The target is a secretion protein from Providencia, or possibly one domain of it. The site is a set of strands, including one carrying I51, C53 and D54, bordered by loops and a helix.

Target sequence: MAQLDAVTEYLYRKGKQPQKAFFNNSSIFIGWKVEFTHFELTYRLNDKELIICDFSSTAHSKNKRMATISFIKFIHELESCCFDFNSIRGLLLASPNPEVTELRERLAQSLLSQGATWEMINGDNWLVYLLNKNRI

Starting binder, an 85-residue minibinder: MSEEEKVELMRKLTVLLKSMMPKPENEEQRELVEEFRRARKAGYEGNPEGLTIEEMMEGAELMQKSPDPREAFLEWMRRYRRRKQ

Predicted complex (target, then binder):
Amino acid sequence: MAQLDAVTEYLYRKGKQPQKAFFNNSSIFIGWKVEFTHFELTYRLNDKELIICDFSSTAHSKNKRMATISFIKFIHELESCCFDFNSIRGLLLASPNPEVTELRERLAQSLLSQGATWEMINGDNWLVYLLNKNRI
Amino acid sequence: MSEEEKVELMRKLTVLLKSMMPKPENEEQRELVEEFRRARKAGYEGNPEGLTIEEMMEGAELMQKSPDPREAFLEWMRRYRRRKQ
């Protein structure tokens, strides 16, 4: 079994149950999926970056504002920990579903207000949040 | 599969592949990365010469099974380029 990444280990210690997510009915691994009260997150830790592969509000909440607020709190929680990765980034692709588009736009605006920036990586405009690397 | 489900499938594959894409180290690699970007966009827009969902799944599988994912991506794109000539 592959070694768990530090974020997945942390989530297990916090009583969450992240599960491997695969593409449709295939063996193609997307990342680890975890459910919070207001949002679901699919992520992968690549070397020094935490990649956000998918973000949505939970079926029970359907509250875009709370999903966004809760995710920002989670990012600050990760920032207060002494992880080795330097940044969190995600690619916000357009969706024909206006509910999804609005959620992604709210998240982007909130992250930008928290100090995230747009960064061109291999020809794509990624939203990047650099973690504060203060040691404790 | 609904049209919305197809779009989300393409989005997830796109994020996966772009997160594993190599940083280009020379002109050929830069051209292959740019070609991937154009081919994916063309496929999303329905252009028959663009990348299909099946081709993107093939690329993802090759990268995940390879001991060298960055080289697998580059070779996959070289094969795509040859098929379109």

Every structure here is computed, and every verdict on binding comes from a prediction about the interface, not a measurement. Each mutant is compared with the parent, the best design so far, and every change is to the binder.

## Mutant 1

Binder L13 in helix 1 rests on target F23, and loop residue P22 makes a backbone hydrogen bond to target N122. What does L13E + P22V do?

Prediction: The pair is damaging, and the binder cannot be placed reliably. A charge beside an aromatic ring may be costly, though losing the rigid proline could also matter.

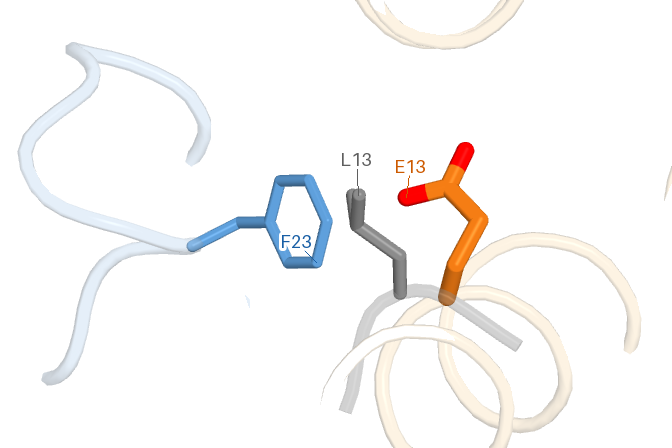
L13E beside target F23, with the old side chain gray, the new one orange and target residues blue. Throughout, dashed lines are the polar contacts of just the one model drawn; only those that persist from model to model count as bonds in the text.

## Mutant 2

Binder K18 lies against target L91 and forms a salt bridge with target D124. How does K18L fare?

Prediction: It is strongly advantageous and becomes the parent. L18 meets target D124 and W126, while binder L16 gains contact with target R44. Covering the tryptophan with a nonpolar side chain is probably worth more than the lost salt bridge.

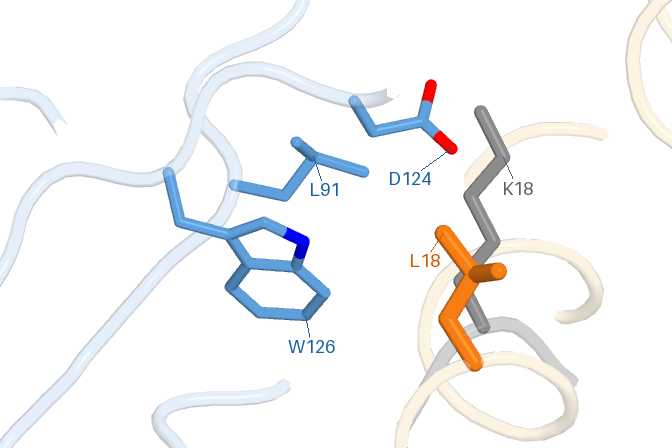
K18L with target L91, D124 and W126.

## Mutant 3

Binder V7 touches P96 in a target loop. Does V7T make a difference?

Prediction: The change is tolerated, with no clear gain, so the parent stays. Threonine keeps the proline contact, presumably because it has nearly the shape of valine.

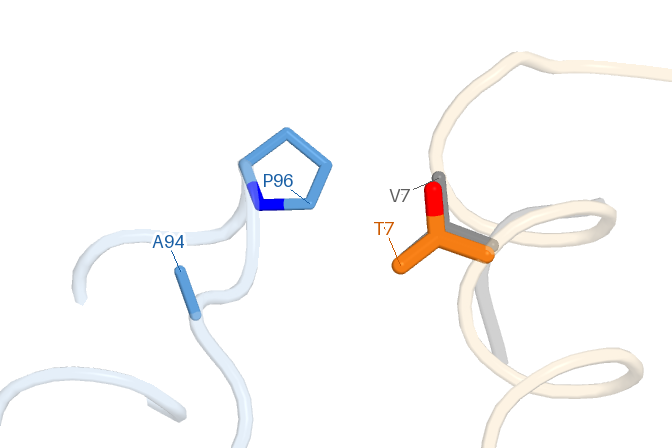
V7T with target A94 and P96.

## Mutant 4

In the parent, binder K12 leans on target F23. What follows from K12G?

Prediction: Binding is expected to suffer. Glycine only grazes F23, and binder M57 loses that ring as binder L16 picks it up. Removing the side chain likely leaves a gap, and glycine may also loosen the helix.

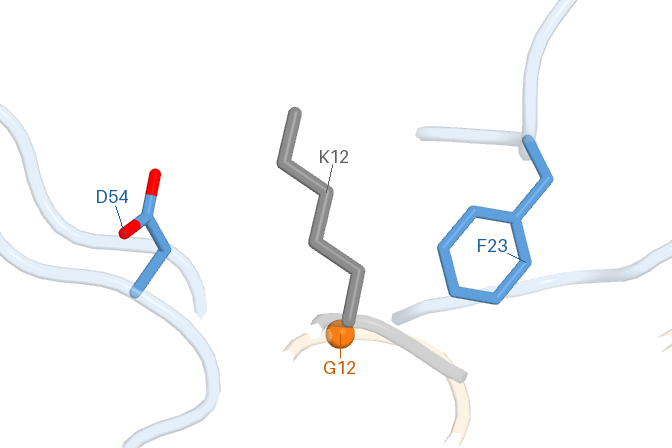
K12G with target F23 and D54.

## Mutant 5

Binder L9 contacts target F23, L18 covers target D124 and W126, and P22 and P24 just brush target N122. What about L9V + L18K + P22A + P24R?

Prediction: The set is severely damaging. K18 regains its salt bridge and touches W126, and A22 hydrogen-bonds to N122, but V9 nearly loses F23. Undoing the helpful leucine is a plausible cause, although the changes are not separated.

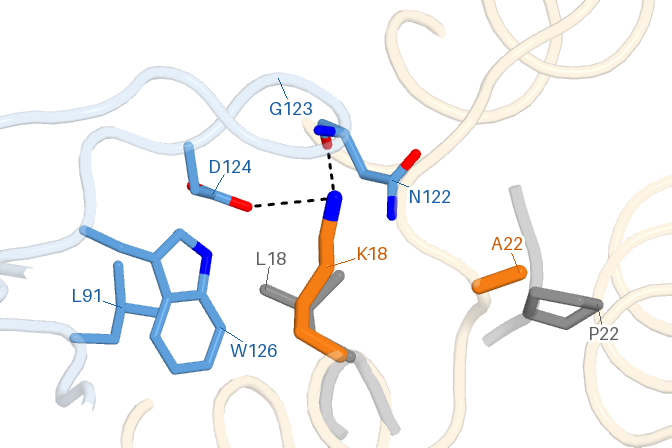
L18K and P22A with target L91, N122, G123, D124 and W126.

## Mutant 6

R37, in binder helix 2, sits against target G123. How does R37F compare?

Prediction: This single change is highly damaging. F37 touches target N122 instead, and binder L16, S19 and M21 lose their packing against target R44, I51 and N122, respectively. This polar, acidic loop probably suits a flexible, positive side chain better than a rigid ring.

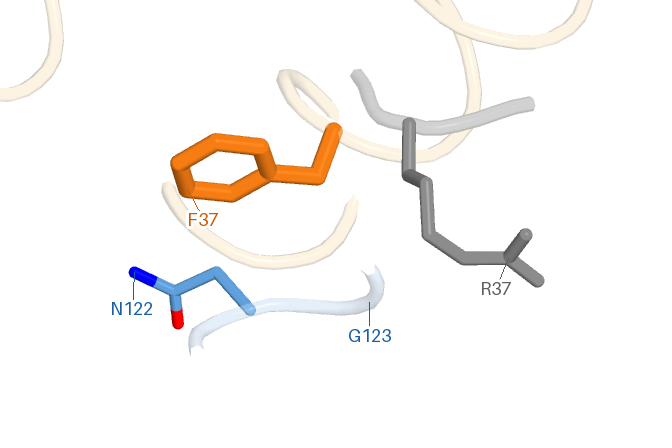
R37F with target N122 and G123.

## Mutant 7

Binder T14 makes only slight contact with target L91, and R40 forms a salt bridge with target D124. Where does T14I + R40Y lead?

Prediction: Together they are advantageous, and both are carried forward. I14 reaches target L93, while Y40 lies against D124 and hydrogen-bonds to it. Binder R37 now forms a salt bridge with D124, so the pair seems to add packing while keeping that charge partnered.

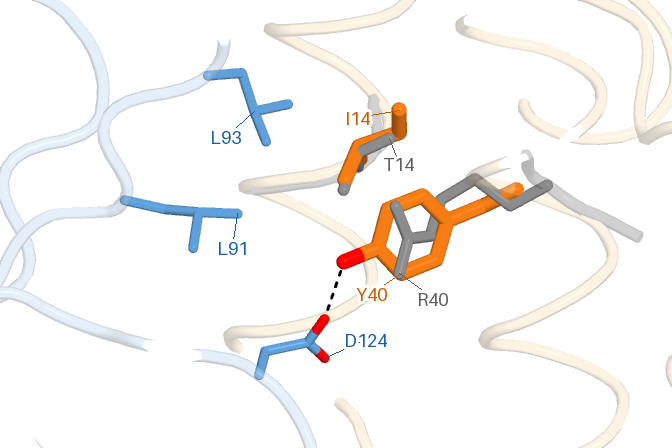
R40Y and T14I with target L91, L93 and D124.

## Mutant 8

Binder L18 touches target W126 and Y40 holds target D124. In helix 3, M57 spans target F23 and I28, and Q64 hydrogen-bonds to the backbone of target F29. What comes of L18F + Y40R + M57P + Q64Y?

Prediction: The combination is damaging. F18 reaches more widely, to target I51, R89 and I121, but the binder shifts, P57 leaves the interface and Y64 moves toward target F23. Proline may distort helix 3, which added contacts elsewhere would not necessarily offset.

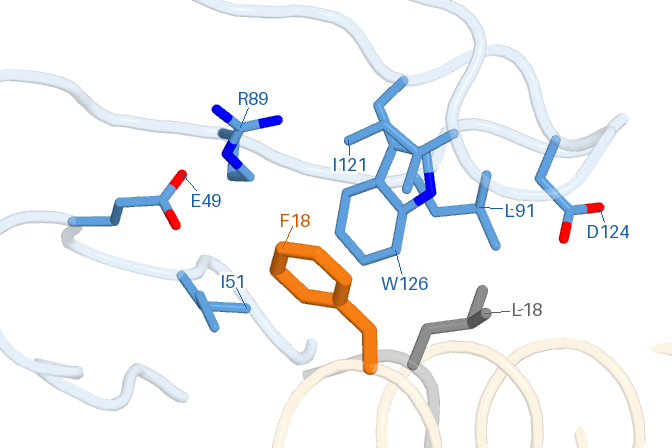
L18F with target I51, R89, L91, I121 and W126.

## Mutant 9

Binder L13 meets target F23, L16 meets target I30 and R44, S19 hydrogen-bonds to target R44 and N46, and M21 touches target N122. How does L13E + L16D + S19N + M21Q turn out?

Prediction: A large loss is expected, and no dependable bound arrangement emerges. Turning two interface leucines into acids probably removes much of the nonpolar face of helix 1.

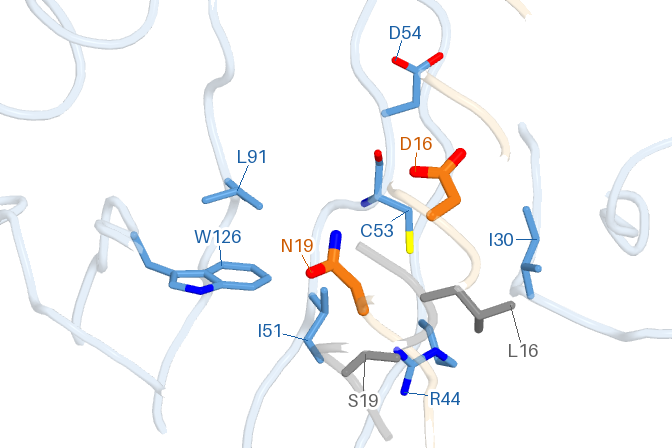
S19N and L16D with target I30, R44 and I51.

## Mutant 10

Binder Y40 hydrogen-bonds to target D124, and M57 lies across target F23 and I28. What is the effect of Y40A + M57K?

Prediction: The mutant is heavily damaging to modelled binding. A40 no longer holds the target. K57 still touches F23 and I28, but brings a charge to a nonpolar patch; either change could account for the drop.

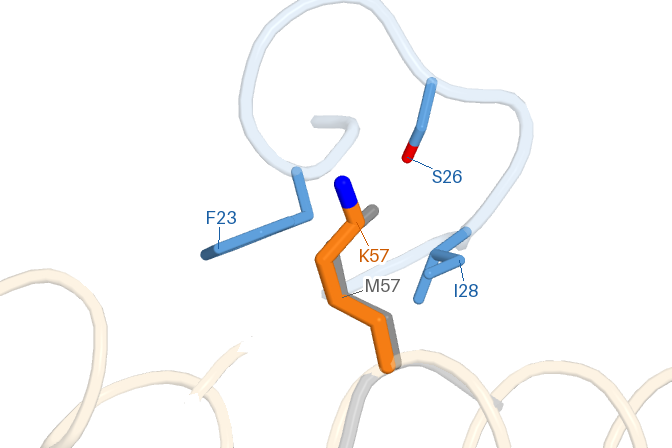
M57K with target F23, S26 and I28.

## Mutant 11

Binder E8 and R11 form salt bridges with target R104 and D54, respectively, while L13 touches target F23 and Q64 holds target F29. What happens with E8L + R11N + L13Y + Q64K?

Prediction: These changes are very damaging, leaving the binder's position uncertain. The complementary charges at 8 and 11 may help align helix 1, though their removal is not tested alone.

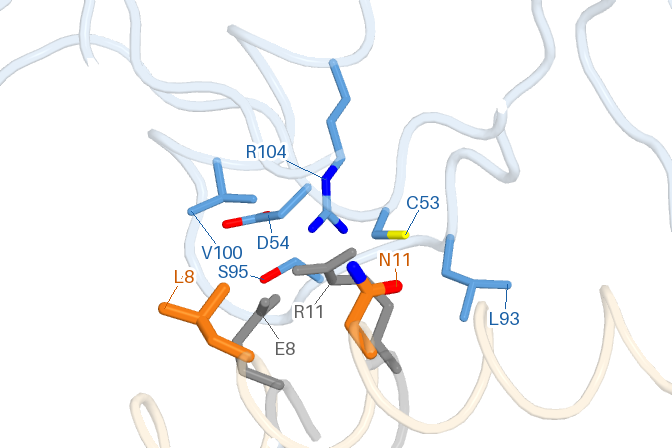
R11N and E8L with target C53, D54, L93 and R104.

## Mutant 12

Binder V7 touches target P96 and K12 touches target F23; K6 and L74 have no lasting contact with the target. How does K6R + V7T + K12L + L74F do?

Prediction: The set is advantageous and becomes the parent. L12 fits against target F23 and D54, T7 keeps P96, and R6 and F74 stay off the interface. Leucine beside the ring is a plausible source of the gain, but effects within the binder cannot be excluded.

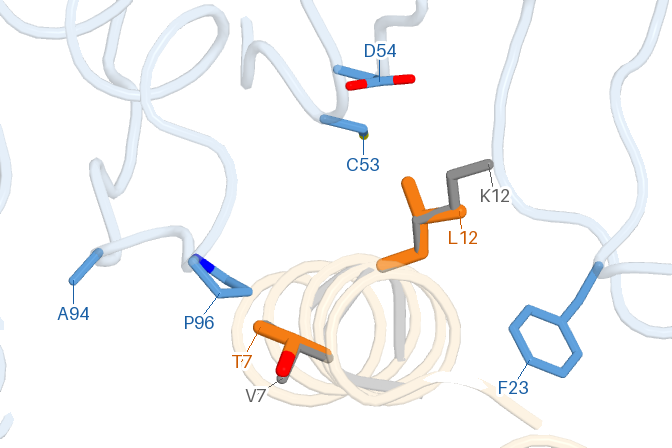
K12L and V7T with target F23, D54 and P96.

## Mutant 13

Binder L9 rests on target F23, and V15 sits against target C53 and L91. What does L9I + V15K bring?

Prediction: It is sharply damaging. I9 keeps F23, but K15 only skims its neighbors, and binder E8 loses its salt bridge to target R104. A long, charged side chain probably fits poorly where valine lay snugly against the strand.

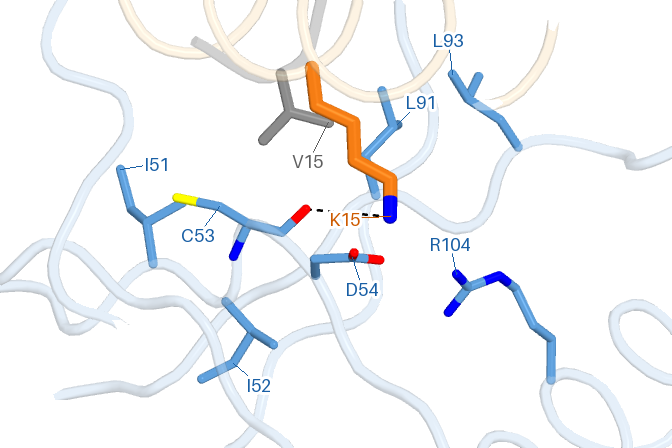
V15K with target C53, D54, L91 and L93.

## Mutant 14

Binder L9 and L13 flank target F23, V15 meets target C53 and L91, and Y44 touches target L93 and hydrogen-bonds to the backbone of target A94. What about L9F + L13M + V15A + Y44I?

Prediction: Computed binding falls steeply. F9 and M13 retain F23, but A15 hardly reaches the target and I44 lets go. The shorter side chains at 15 and 44 likely leave the center underfilled.

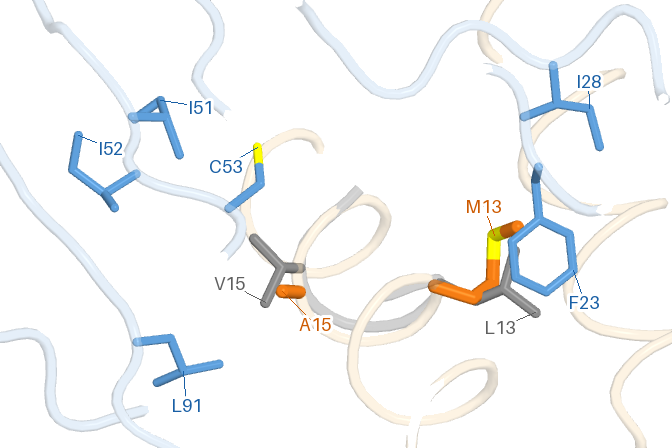
V15A and L13M with target F23, I28, C53 and L91.

## Mutant 15

Binder T7 touches target P96, L12 meets target F23 and D54, L18 covers target D124 and W126, and K41 pairs with D124. How does T7I + L12E + L18F + K41G fare?

Prediction: The result is strongly damaging. I7 and F18 keep the old contacts, and F18 adds target L91, but G41 gives up the salt bridge. E12 loses contact with D54, perhaps because the two acids repel.

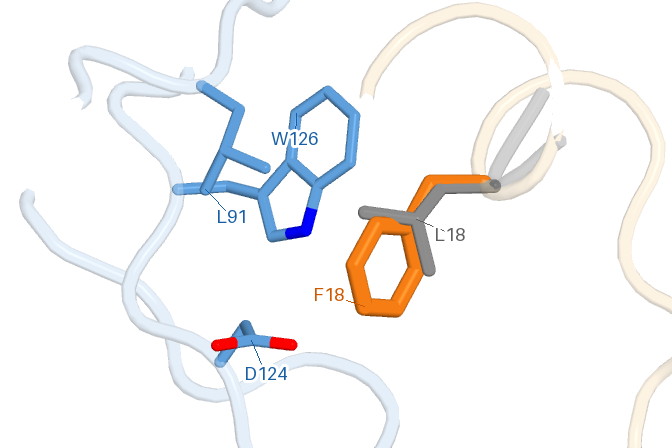
L18F with target L91, D124 and W126.

## Mutant 16

Binder E8 pairs with target R104, L12 meets target F23 and D54, R37 grips the target loop from N122 to D124, and Y44 holds target L93 and A94. What does E8Q + L12I + R37F + Y44L do?

Prediction: It is greatly damaging. Q8 and L44 disengage, I12 keeps only F23, and F37 only N122. R37F was already costly alone in an earlier parent, and the lost polar links at 8 and 44 may add to that.

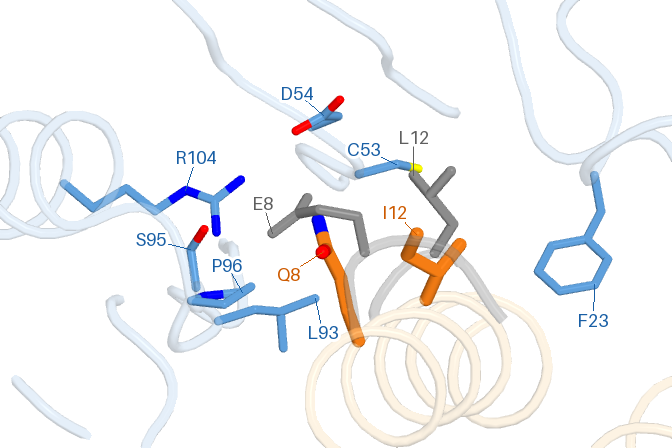
L12I and E8Q with target F23, D54 and R104.

## Mutant 17

Binder L12 touches target F23 and D54, Y40 holds target D124, M57 spans target F23 and I28, and Q29 is off the interface. Where does L12K + Q29E + Y40L + M57A land?

Prediction: This mutant is damaging. K12 leaves F23, L40 loses D124, A57 makes only faint contact, and E29 stays clear of the target. Thinner coverage of the F23 and I28 patch is one likely contributor.

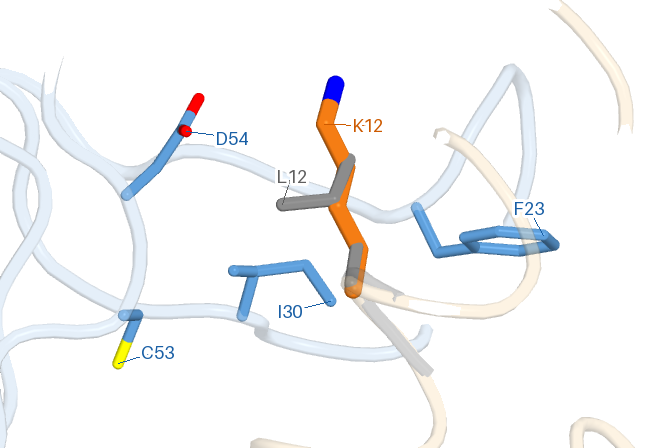
L12K with target F23, I30, C53 and D54.

## Mutant 18

Binder L9 touches target F23, S19 hydrogen-bonds to target R44 and N46, E61 lies on target I28, and Q64 holds target F29. What follows from L9M + S19Y + E61V + Q64Y?

Prediction: On balance the changes are damaging. M9 and V61 keep their partners, and Y64 hydrogen-bonds to target F29 and R44. Y19 loses the serine's hydrogen bonds, and its bulk may explain why binder L16 parts from R44.

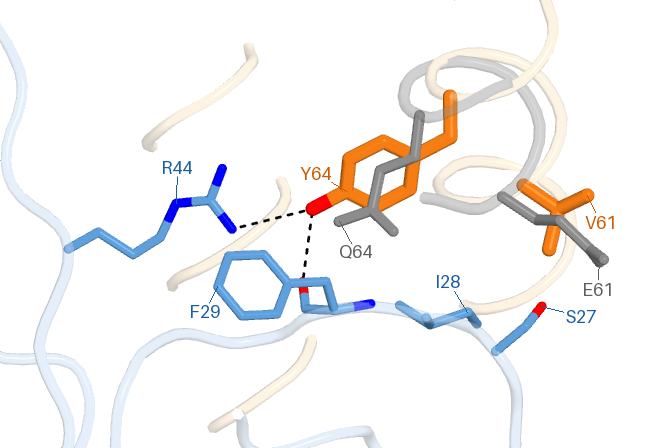
Q64Y and E61V with target S27, I28, F29 and R44.

## Mutant 19

Binder E61 lies against target I28. Does E61A matter?

Prediction: It is tolerated but offers no clear improvement, so it is not kept. Alanine still touches I28, suggesting that the contact needs only the base of the side chain.

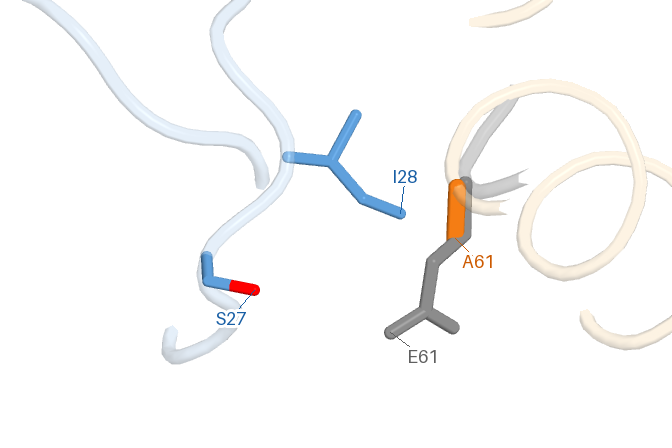
E61A with target S27 and I28.

## What this target favors

The best design is mutant 12, which carries K6R + V7T + K12L + T14I + K18L + R40Y + L74F. It is predicted to bind far better than the start, with a confidently modelled interface.

Final sequence: MSEEERTELMRLLIVLLLSMMPKPENEEQRELVEEFRRAYKAGYEGNPEGLTIEEMMEGAELMQKSPDPREAFFEWMRRYRRRKQ

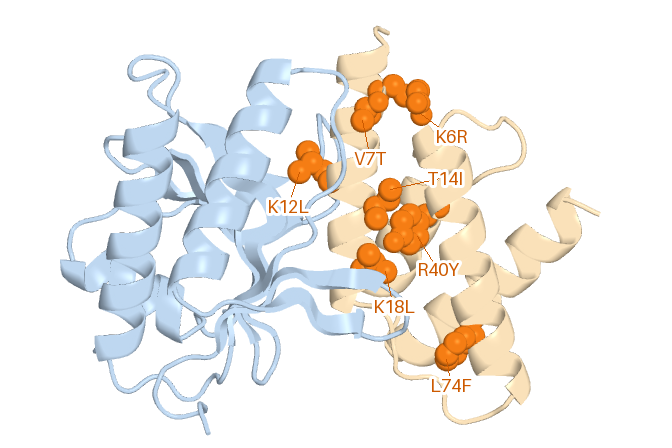
The final complex, with the target pale blue, the binder pale orange and side chains that differ from the start as orange spheres.

The predictions favor a largely nonpolar face on binder helix 1. Leucine at 18, against target W126, has the clearest support. Binder L9, L12, L13 and M57 surround target F23, while I14, V15 and L16 cover target L93, C53, L91 and I30.

Around that face, the favored design has matched polar groups: binder E8 and R11 opposite target R104 and D54, a small S19 at target R44, and R37, Y40 and K41 around target D124. Binder Y44 and Q64 hydrogen-bond to the target backbone. Of these, only R37 was tested alone. Positions 7 and 61 are more forgiving, accepting threonine and alanine, respectively.

The predictions argue against glycine at binder position 12 and phenylalanine at 37. Less directly, since the changes came in groups, they disfavor charges at 13, 15, 16 and 57, proline in helix 3, and loss of the tyrosines at 40 and 44.